The target is serine acetyltransferase from an unclassified Candidatus Epulonipiscium.

Target sequence: MQDIILLGAGGHALVVKDIIQSRNEYNIVGVVDKRFKKGEKVWDGIHCLGSDEELENLYKKGLKNIALCIGGLSNLTKRADIYISLKTIGYNLPILLHENTCVSKSATIGEGTCVMPFSVINANAHIGKINIINTLSVVEHDCNISDNVHISPRACVLGGVTVGKNTHIGAGAVVNQTLEVGENVVVGSGAVVTKNILANKKVMGVPAQ

Starting binder sequence: MRIEILGRADDDDQVALRARIYDGDRVRTALVVLDKVDGEYARTRIKNLDSPDSRSRPATAEEHAAALAAIAADD

The predicted pose of the binder on its target:
Amino acid sequence: MQDIILLGAGGHALVVKDIIQSRNEYNIVGVVDKRFKKGEKVWDGIHCLGSDEELENLYKKGLKNIALCIGGLSNLTKRADIYISLKTIGYNLPILLHENTCVSKSATIGEGTCVMPFSVINANAHIGKINIINTLSVVEHDCNISDNVHISPRACVLGGVTVGKNTHIGAGAVVNQTLEVGENVVVGSGAVVTKNILANKKVMGVPAQ
Amino acid sequence: MRIEILGRADDDDQVALRARIYDGDRVRTALVVLDKVDGEYARTRIKNLDSPDSRSRPATAEEHAAALAAIAADD
């Protein structure tokens, strides 16, 4: 069982902790979060290792695995910047799959992506790095999901869809098959996307506009 | 100004450097991110790593040029 650091101690971190503890693949050695003092108990048996400034020293001490536990709901750019910083240190960000997910053997998933309970990633879907595939969401066959995409709970991304980096697909939203959703897009909760969406747009409603 | 690369991460559309920056008598540690557009480095962003609350900002022309020189030497 390899050691892992949790980066962040907010609400998303609780879900990531649950995934890691449910599978027994990694031993959580502590959490890095500036809101806690070094040594302070954050959760039962889990203590703060310090703030982000400790990350280089922790790596040099032999802690090579880290989970990015900063949520992307309001500003996915921050998540992407932290990821790149971690990579310049040399950290490995494991793929974290909840035990109750359905991931096709023909799908691919990149470093640092987290897949929440009861999510489905179907045949020949290609998922990039540091994505959040949230609870009960669906990525259908032949989708191409780039990096740092947040597919919120119960969202459904239908077959052959492409989703650009840093995009947020809101809870319960549907993206119709074969569409292209650009980078840095926000799709509102419950929206139904019926046409391609250019980069840097925010759309909502049925049909999404 | 001289940039020493302490760590490097290459991505499809950017290169990130963990760097020590020598600027006269000042020495600082920074995250330097160079964005690529059509294979060219178009923009550089810098975040001071010596302060935990620093924010990323656009690089100065001198910093951008130093970052390009450091990458060229490292390549």

All structures and binding effects described here are predicted by computation, and none has been measured.

## Round 1

What happens when the binder's alanine 69 is changed to glutamate? The substitution is computed to be neutral and is not kept. Neither side chain makes steady contact with the target from this helix position, so the added charge has no evident partner.

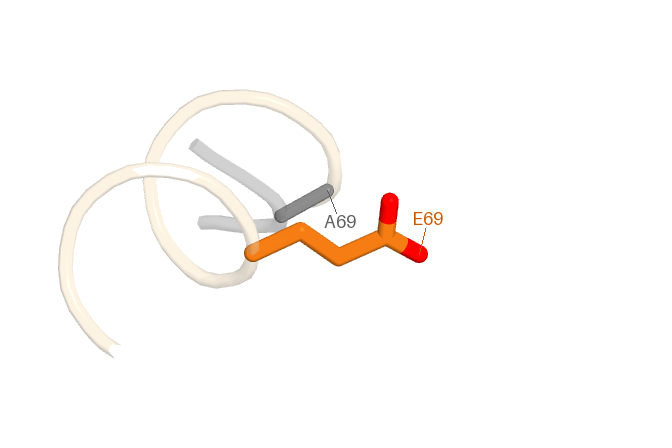
Alanine 69 to glutamate, with the old side chain in gray and the new in orange; target residues, blue in these close-ups, are too distant to appear. Dashes in these pictures mark polar contacts in a single prediction; the text goes by what most predictions agree on, which may be fewer bonds.

## Round 2

How does the binder respond to changing glutamine 14 to tyrosine? This is computed to be strongly favorable and becomes the baseline. Gln14 only grazes the target's Ile84, whereas Tyr14 packs against it. The binder's Leu31 also gains packing on Ile84 and Thr88, although its Ala16 loosens from Ile84. A broad aromatic ring probably covers this hydrophobic side chain better than a polar amide does.

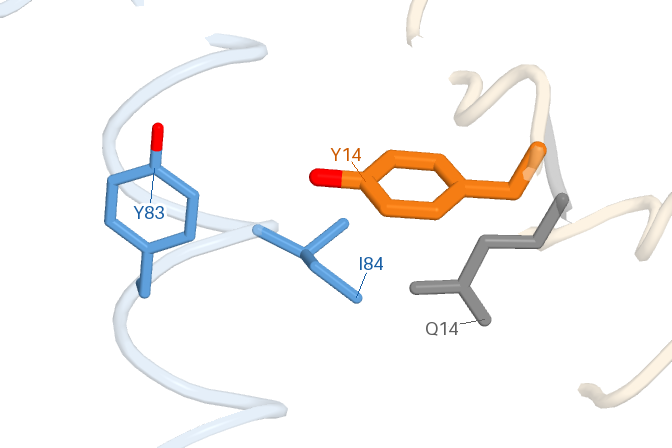
Glutamine 14 to tyrosine, beside the target's Tyr83 and Ile84.

## Round 3

What follows from changing the binder's aspartate 11 to threonine, tyrosine 14 to glutamate and alanine 59 to leucine? The set is computed to be strongly unfavorable and is dropped. Thr11 loses the salt bridge to the target's Lys129, and charged Glu14 only brushes Ile84. The binder's Arg18 also loses its hydrogen bond to the target's Ser85 backbone. Position 59 has no steady contact either way, making the other substitutions likelier causes.

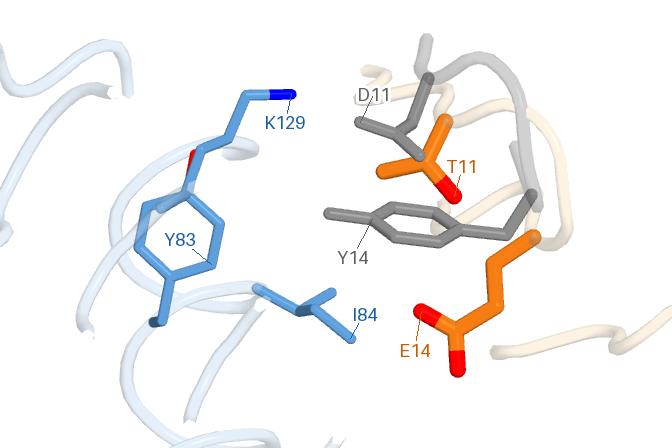
Tyrosine 14 to glutamate and aspartate 11 to threonine, with the target's Tyr83, Ile84 and Lys129.

## Round 4

How does the binder fare with leucine 17 to phenylalanine, arginine 18 to phenylalanine and arginine 45 to histidine? Together they are computed to be strongly unfavorable, and the baseline stays. No reliable binding arrangement emerges. In the baseline, Arg18 forms a salt bridge with the target's Glu56 and hydrogen bonds with Ser85 and Thr88, while Arg45 pairs with Asp81. Phenylalanine cannot supply those bonds, and histidine is shorter and usually uncharged. Either loss could matter, as could added bulk at position 17, which skims the target's Thr88.

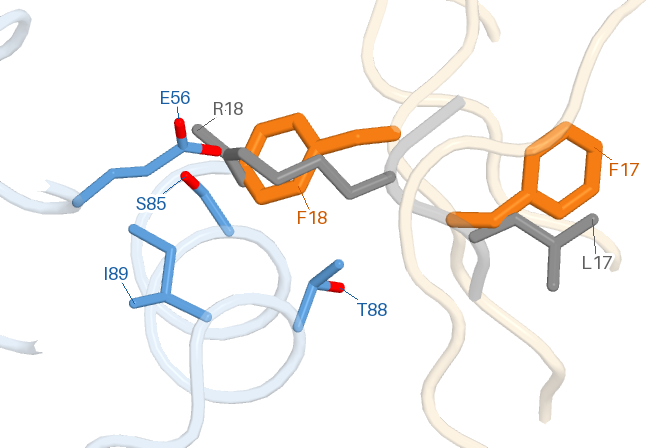
Arginine 18 and leucine 17 each to phenylalanine, with the target's Glu56, Ser85, Thr88 and Ile89.

## Round 5

What is the effect of changing the binder's valine 33 to isoleucine, aspartate 35 to glutamate and lysine 47 to glutamine? The combination is computed to be neutral and is set aside. Ile33 packs on the target's Ile84, which valine only grazes, and Gln47 lightly touches Asp81. Position 35 remains without steady contact.

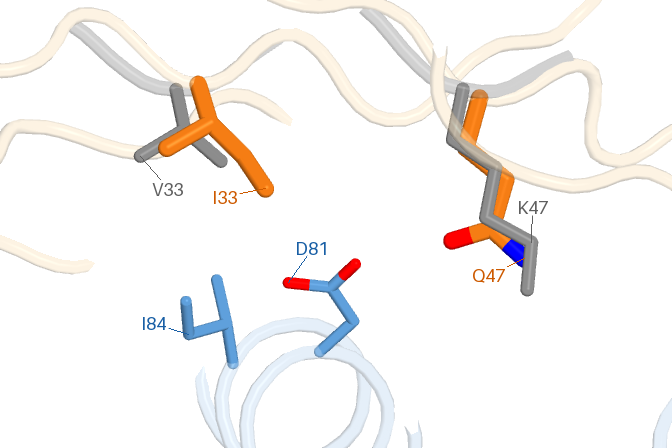
Valine 33 to isoleucine and lysine 47 to glutamine, near the target's Asp81 and Ile84.

## Round 6

What does valine 33 to isoleucine do alone? It is computed to be neutral, so the baseline is unchanged. The binder's larger side chain again packs on the target's Ile84, and its Lys47 and Ser56 gain contact with Asp81. Extra contacts do not necessarily improve predicted binding.

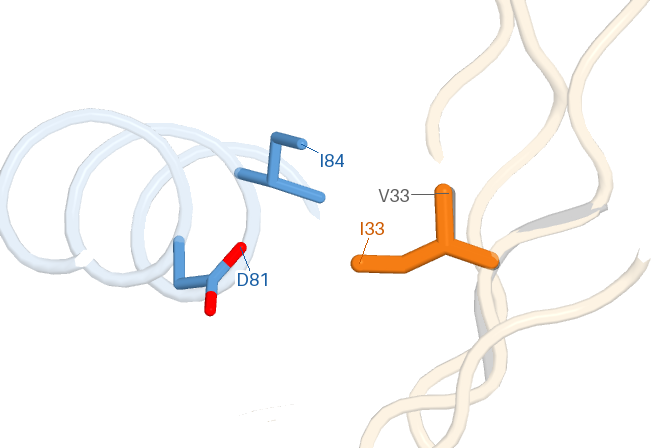
Valine 33 to isoleucine, with the target's Asp81 and Ile84.

## Round 7

What comes of changing the binder's arginine 8 to valine, arginine 18 to leucine and valine 33 to methionine? The result is computed to be strongly unfavorable and is discarded. The complex cannot be modelled with confidence. Arg8 and Val33 touch the target only lightly in the baseline, so suspicion falls on losing Arg18, whose charge and hydrogen bonds leucine cannot replace. As in round 4, that substitution is not isolated.

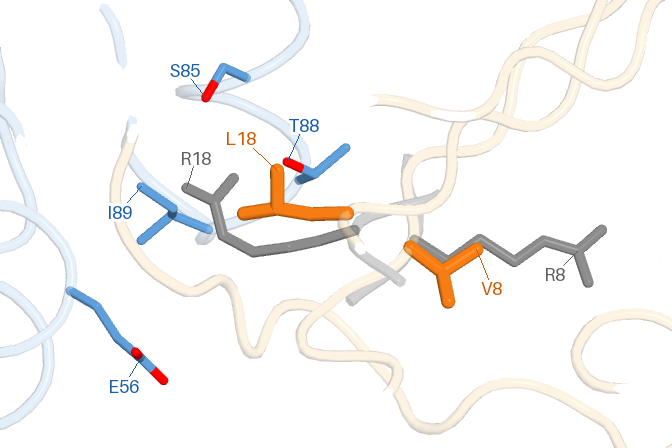
Arginine 18 to leucine and arginine 8 to valine, with the target's Glu56, Ser85, Thr88 and Ile89.

## Round 8

How does the binder respond to arginine 8 to lysine, alanine 16 to isoleucine and leucine 17 to methionine? These substitutions are computed to be strongly unfavorable and are not kept. No dependable placement on the target is found. All the original residues lightly touch the target's Thr88, with Arg8 also near Lys87 and Ala16 near Ile84. Branched isoleucine may crowd a space suited to alanine, but such faint contacts do not settle the cause.

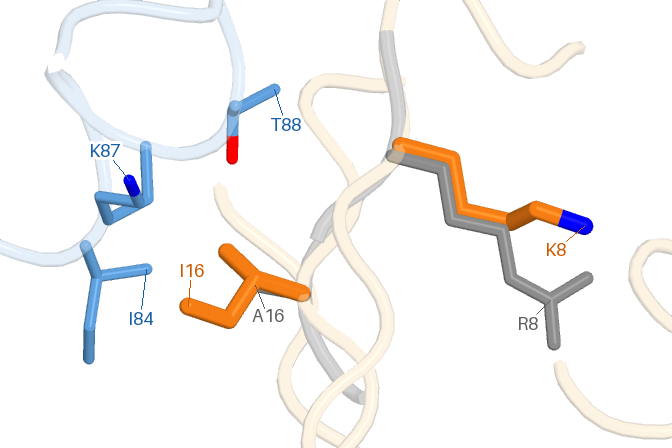
Alanine 16 to isoleucine and arginine 8 to lysine, with the target's Ile84, Lys87 and Thr88.

## Round 9

What happens with the binder's valine 15 to serine, leucine 34 to phenylalanine and alanine 65 to arginine? The trio is computed to be favorable and becomes the baseline. None of these positions steadily contacts the target, before or after. Elsewhere, the binder's Arg18 gains packing on the target's Thr88, Val33 on Ile84 and Lys47 on Asp81, while Leu31 loses it on Thr88. The effect may be indirect, through the binder's shape, and no single substitution can be credited.

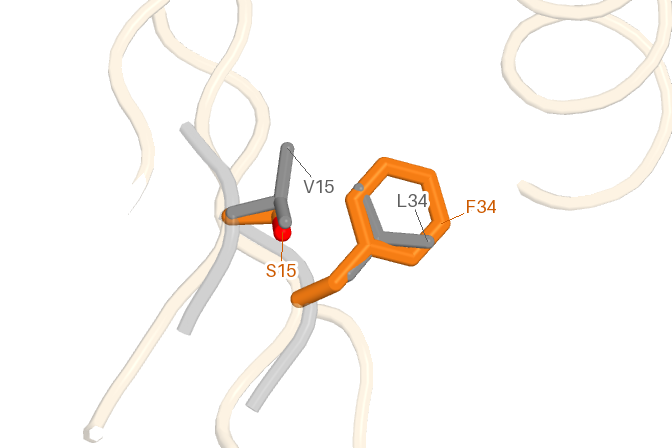
Valine 15 to serine and leucine 34 to phenylalanine, with no target residue near enough to draw.

## Round 10

What does changing the binder's tyrosine 14 to leucine do? It is computed to be strongly unfavorable, and tyrosine stays. Leu14 still packs on the target's Ile84 and also reaches Lys87, and the binder's Asp13 gains a salt bridge to Lys129. However, Arg18 loses its packing on the target's Glu56 and a hydrogen bond to Ser85. Hydrophobicity alone seems insufficient here, and the ring may help seat the whole strand.

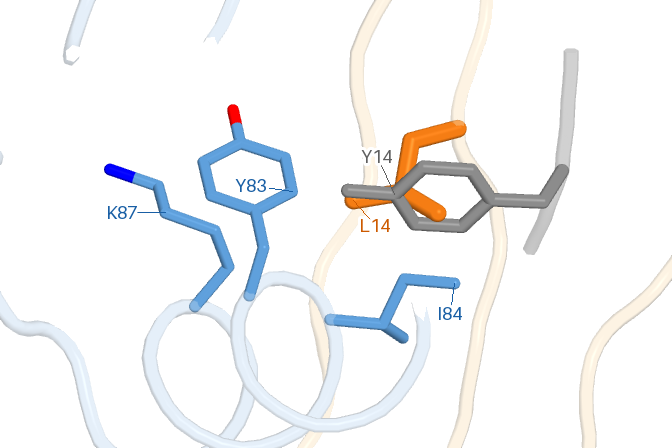
Tyrosine 14 to leucine, with the target's Tyr83, Ile84 and Lys87.

## Round 11

What follows from changing the binder's alanine 16 to proline? This substitution is computed to be strongly unfavorable and is dropped. Ala16 lightly touches the target's Ile84 and Thr88, while the proline variant has no reliable bound position. Proline lacks a backbone amide hydrogen and restricts the chain, so it may distort the strand carrying Tyr14 and Arg18.

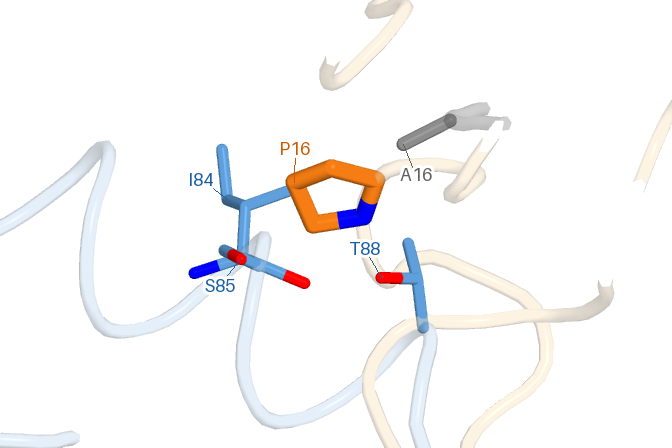
Alanine 16 to proline, overlaid on the earlier design's pose, with the target's Ile84, Ser85 and Thr88.

## Round 12

How does valine 33 to isoleucine fare on the current baseline? The change is computed to be neutral and is not adopted. The binder's Val33 already packs on the target's Ile84, so an additional carbon probably offers little. A new hydrogen bond from the binder's Arg55 to the target's Asn75 brings no evident benefit.

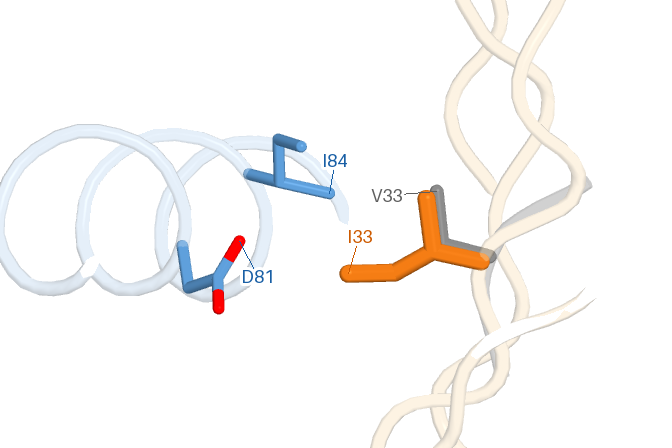
Valine 33 to isoleucine, near the target's Asp81 and Ile84.

## Round 13

What is the effect of changing the binder's tyrosine 14 to methionine? It is computed to be unfavorable, though less so than leucine, and tyrosine remains. Met14 preserves packing on the target's Ile84, but the binder's Arg18 suffers the same losses at Glu56 and Ser85 as in round 10. A flexible chain appears to be an incomplete replacement for the flat ring.

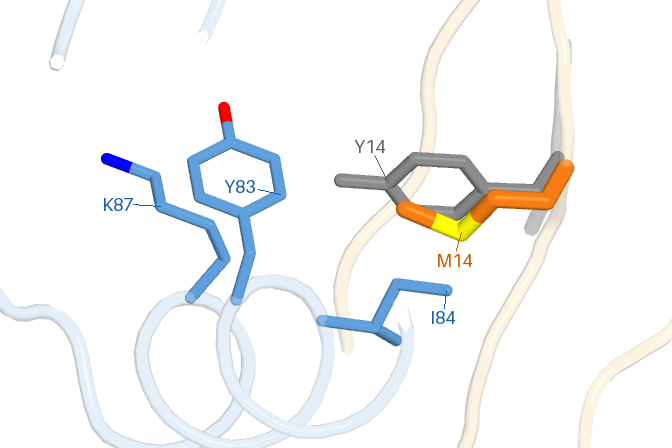
Tyrosine 14 to methionine, with the target's Tyr83, Ile84 and Lys87.

## Round 14

What comes of changing the binder's valine 33 to isoleucine, serine 51 to aspartate and arginine 55 to glutamate? This set is computed to be favorable and becomes the baseline. Ile33 maintains packing on the target's Ile84, Glu55 gains a hydrogen bond to Asn75, and the binder's Lys47 loses packing on Asp81. Position 51 has no steady contact either way. Since isoleucine alone is neutral, the gain probably involves the more acidic loop, though its substitutions are not tested separately.

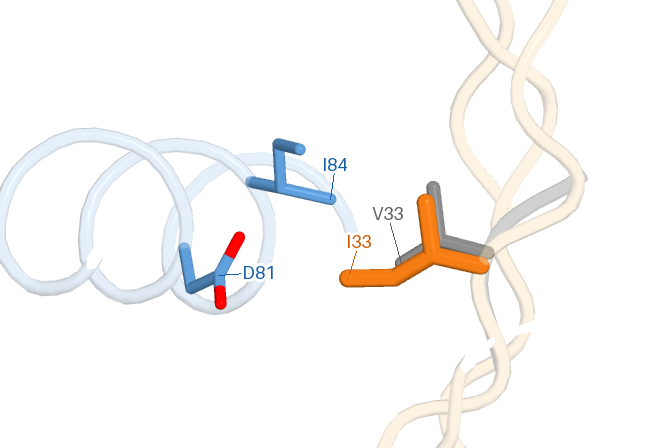
Valine 33 to isoleucine, beside the target's Asp81 and Ile84.

## Round 15

How does the binder fare with tyrosine 14 to isoleucine, leucine 31 to arginine and phenylalanine 34 to leucine? The combination is computed to be strongly unfavorable and is discarded. It yields no trustworthy model of the complex. In the baseline, Tyr14 and Leu31 both pack on the target's Ile84, and Leu31 also on Ser85, while Phe34 has no steady contact. Removing the ring and placing a charge against this hydrophobic spot are both plausible causes.

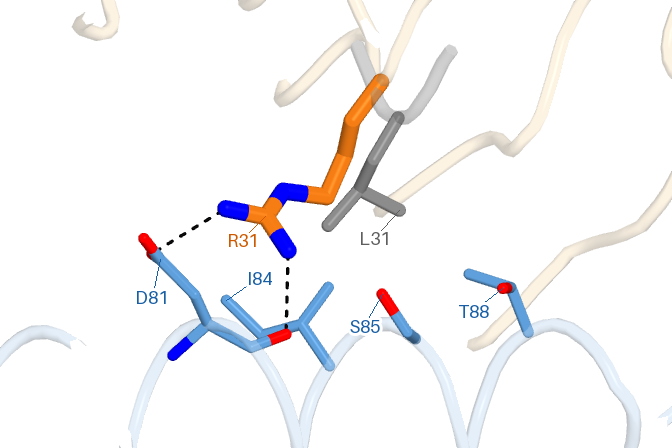
Leucine 31 to arginine, with the target's Asp81, Ile84, Ser85 and Thr88.

## What the predictions favor

The best design comes from round 14 and retains the substitutions of rounds 2 and 9. It is computed to be far more favorable than the start, with a confidently modelled interface.

Final binder sequence: MRIEILGRADDDDYSALRARIYDGDRVRTALVIFDKVDGEYARTRIKNLDDPDSESRPATAEEHRAALAAIAADD

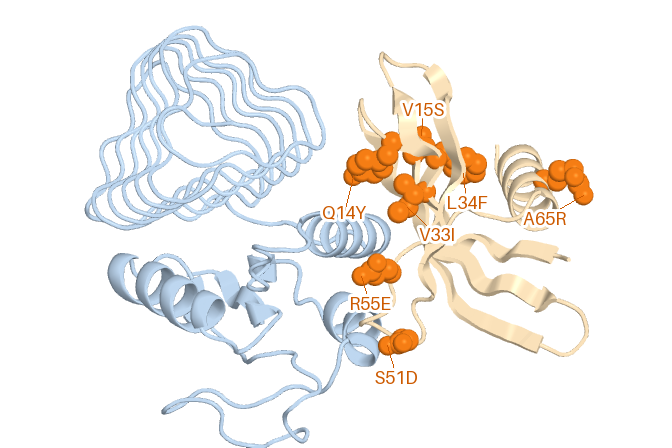
The final complex, with the target in pale blue, the binder in pale orange and side chains that differ from the start as orange spheres.

The predictions favor covering the target's helical Ile84 with an aromatic ring at binder position 14, supported by hydrophobic Leu31 and either valine or isoleucine at 33. Tyr14 has the clearest support from single substitutions. Nearby, the binder's small Ala9 packs on the target's Lys87 and Thr88.

Around that patch, the models favor matched polar groups. The binder's Arg18 pairs with the target's Glu56, hydrogen bonds to Ser85 and Thr88, and packs on Ile89. The binder's Arg45 pairs with the target's Asp81, and its Asp11 with Lys129. In the binder's loop, Pro52 packs on the target's Asp52, Asp53 pairs with Lys34, and Glu55 and Ser56 hydrogen bond to Asn75 and Asp81, respectively. The binder's Asp11 and Asp13 remain close to the like-charged Asp147 of the target, a possible weak point.

The predictions argue against leucine or methionine at binder position 14 and proline at 16. With less certainty, because these substitutions come in groups, they also discourage bulk at 16, charge at 14 or 31, and giving up the charged side chains at 11, 18 and 45.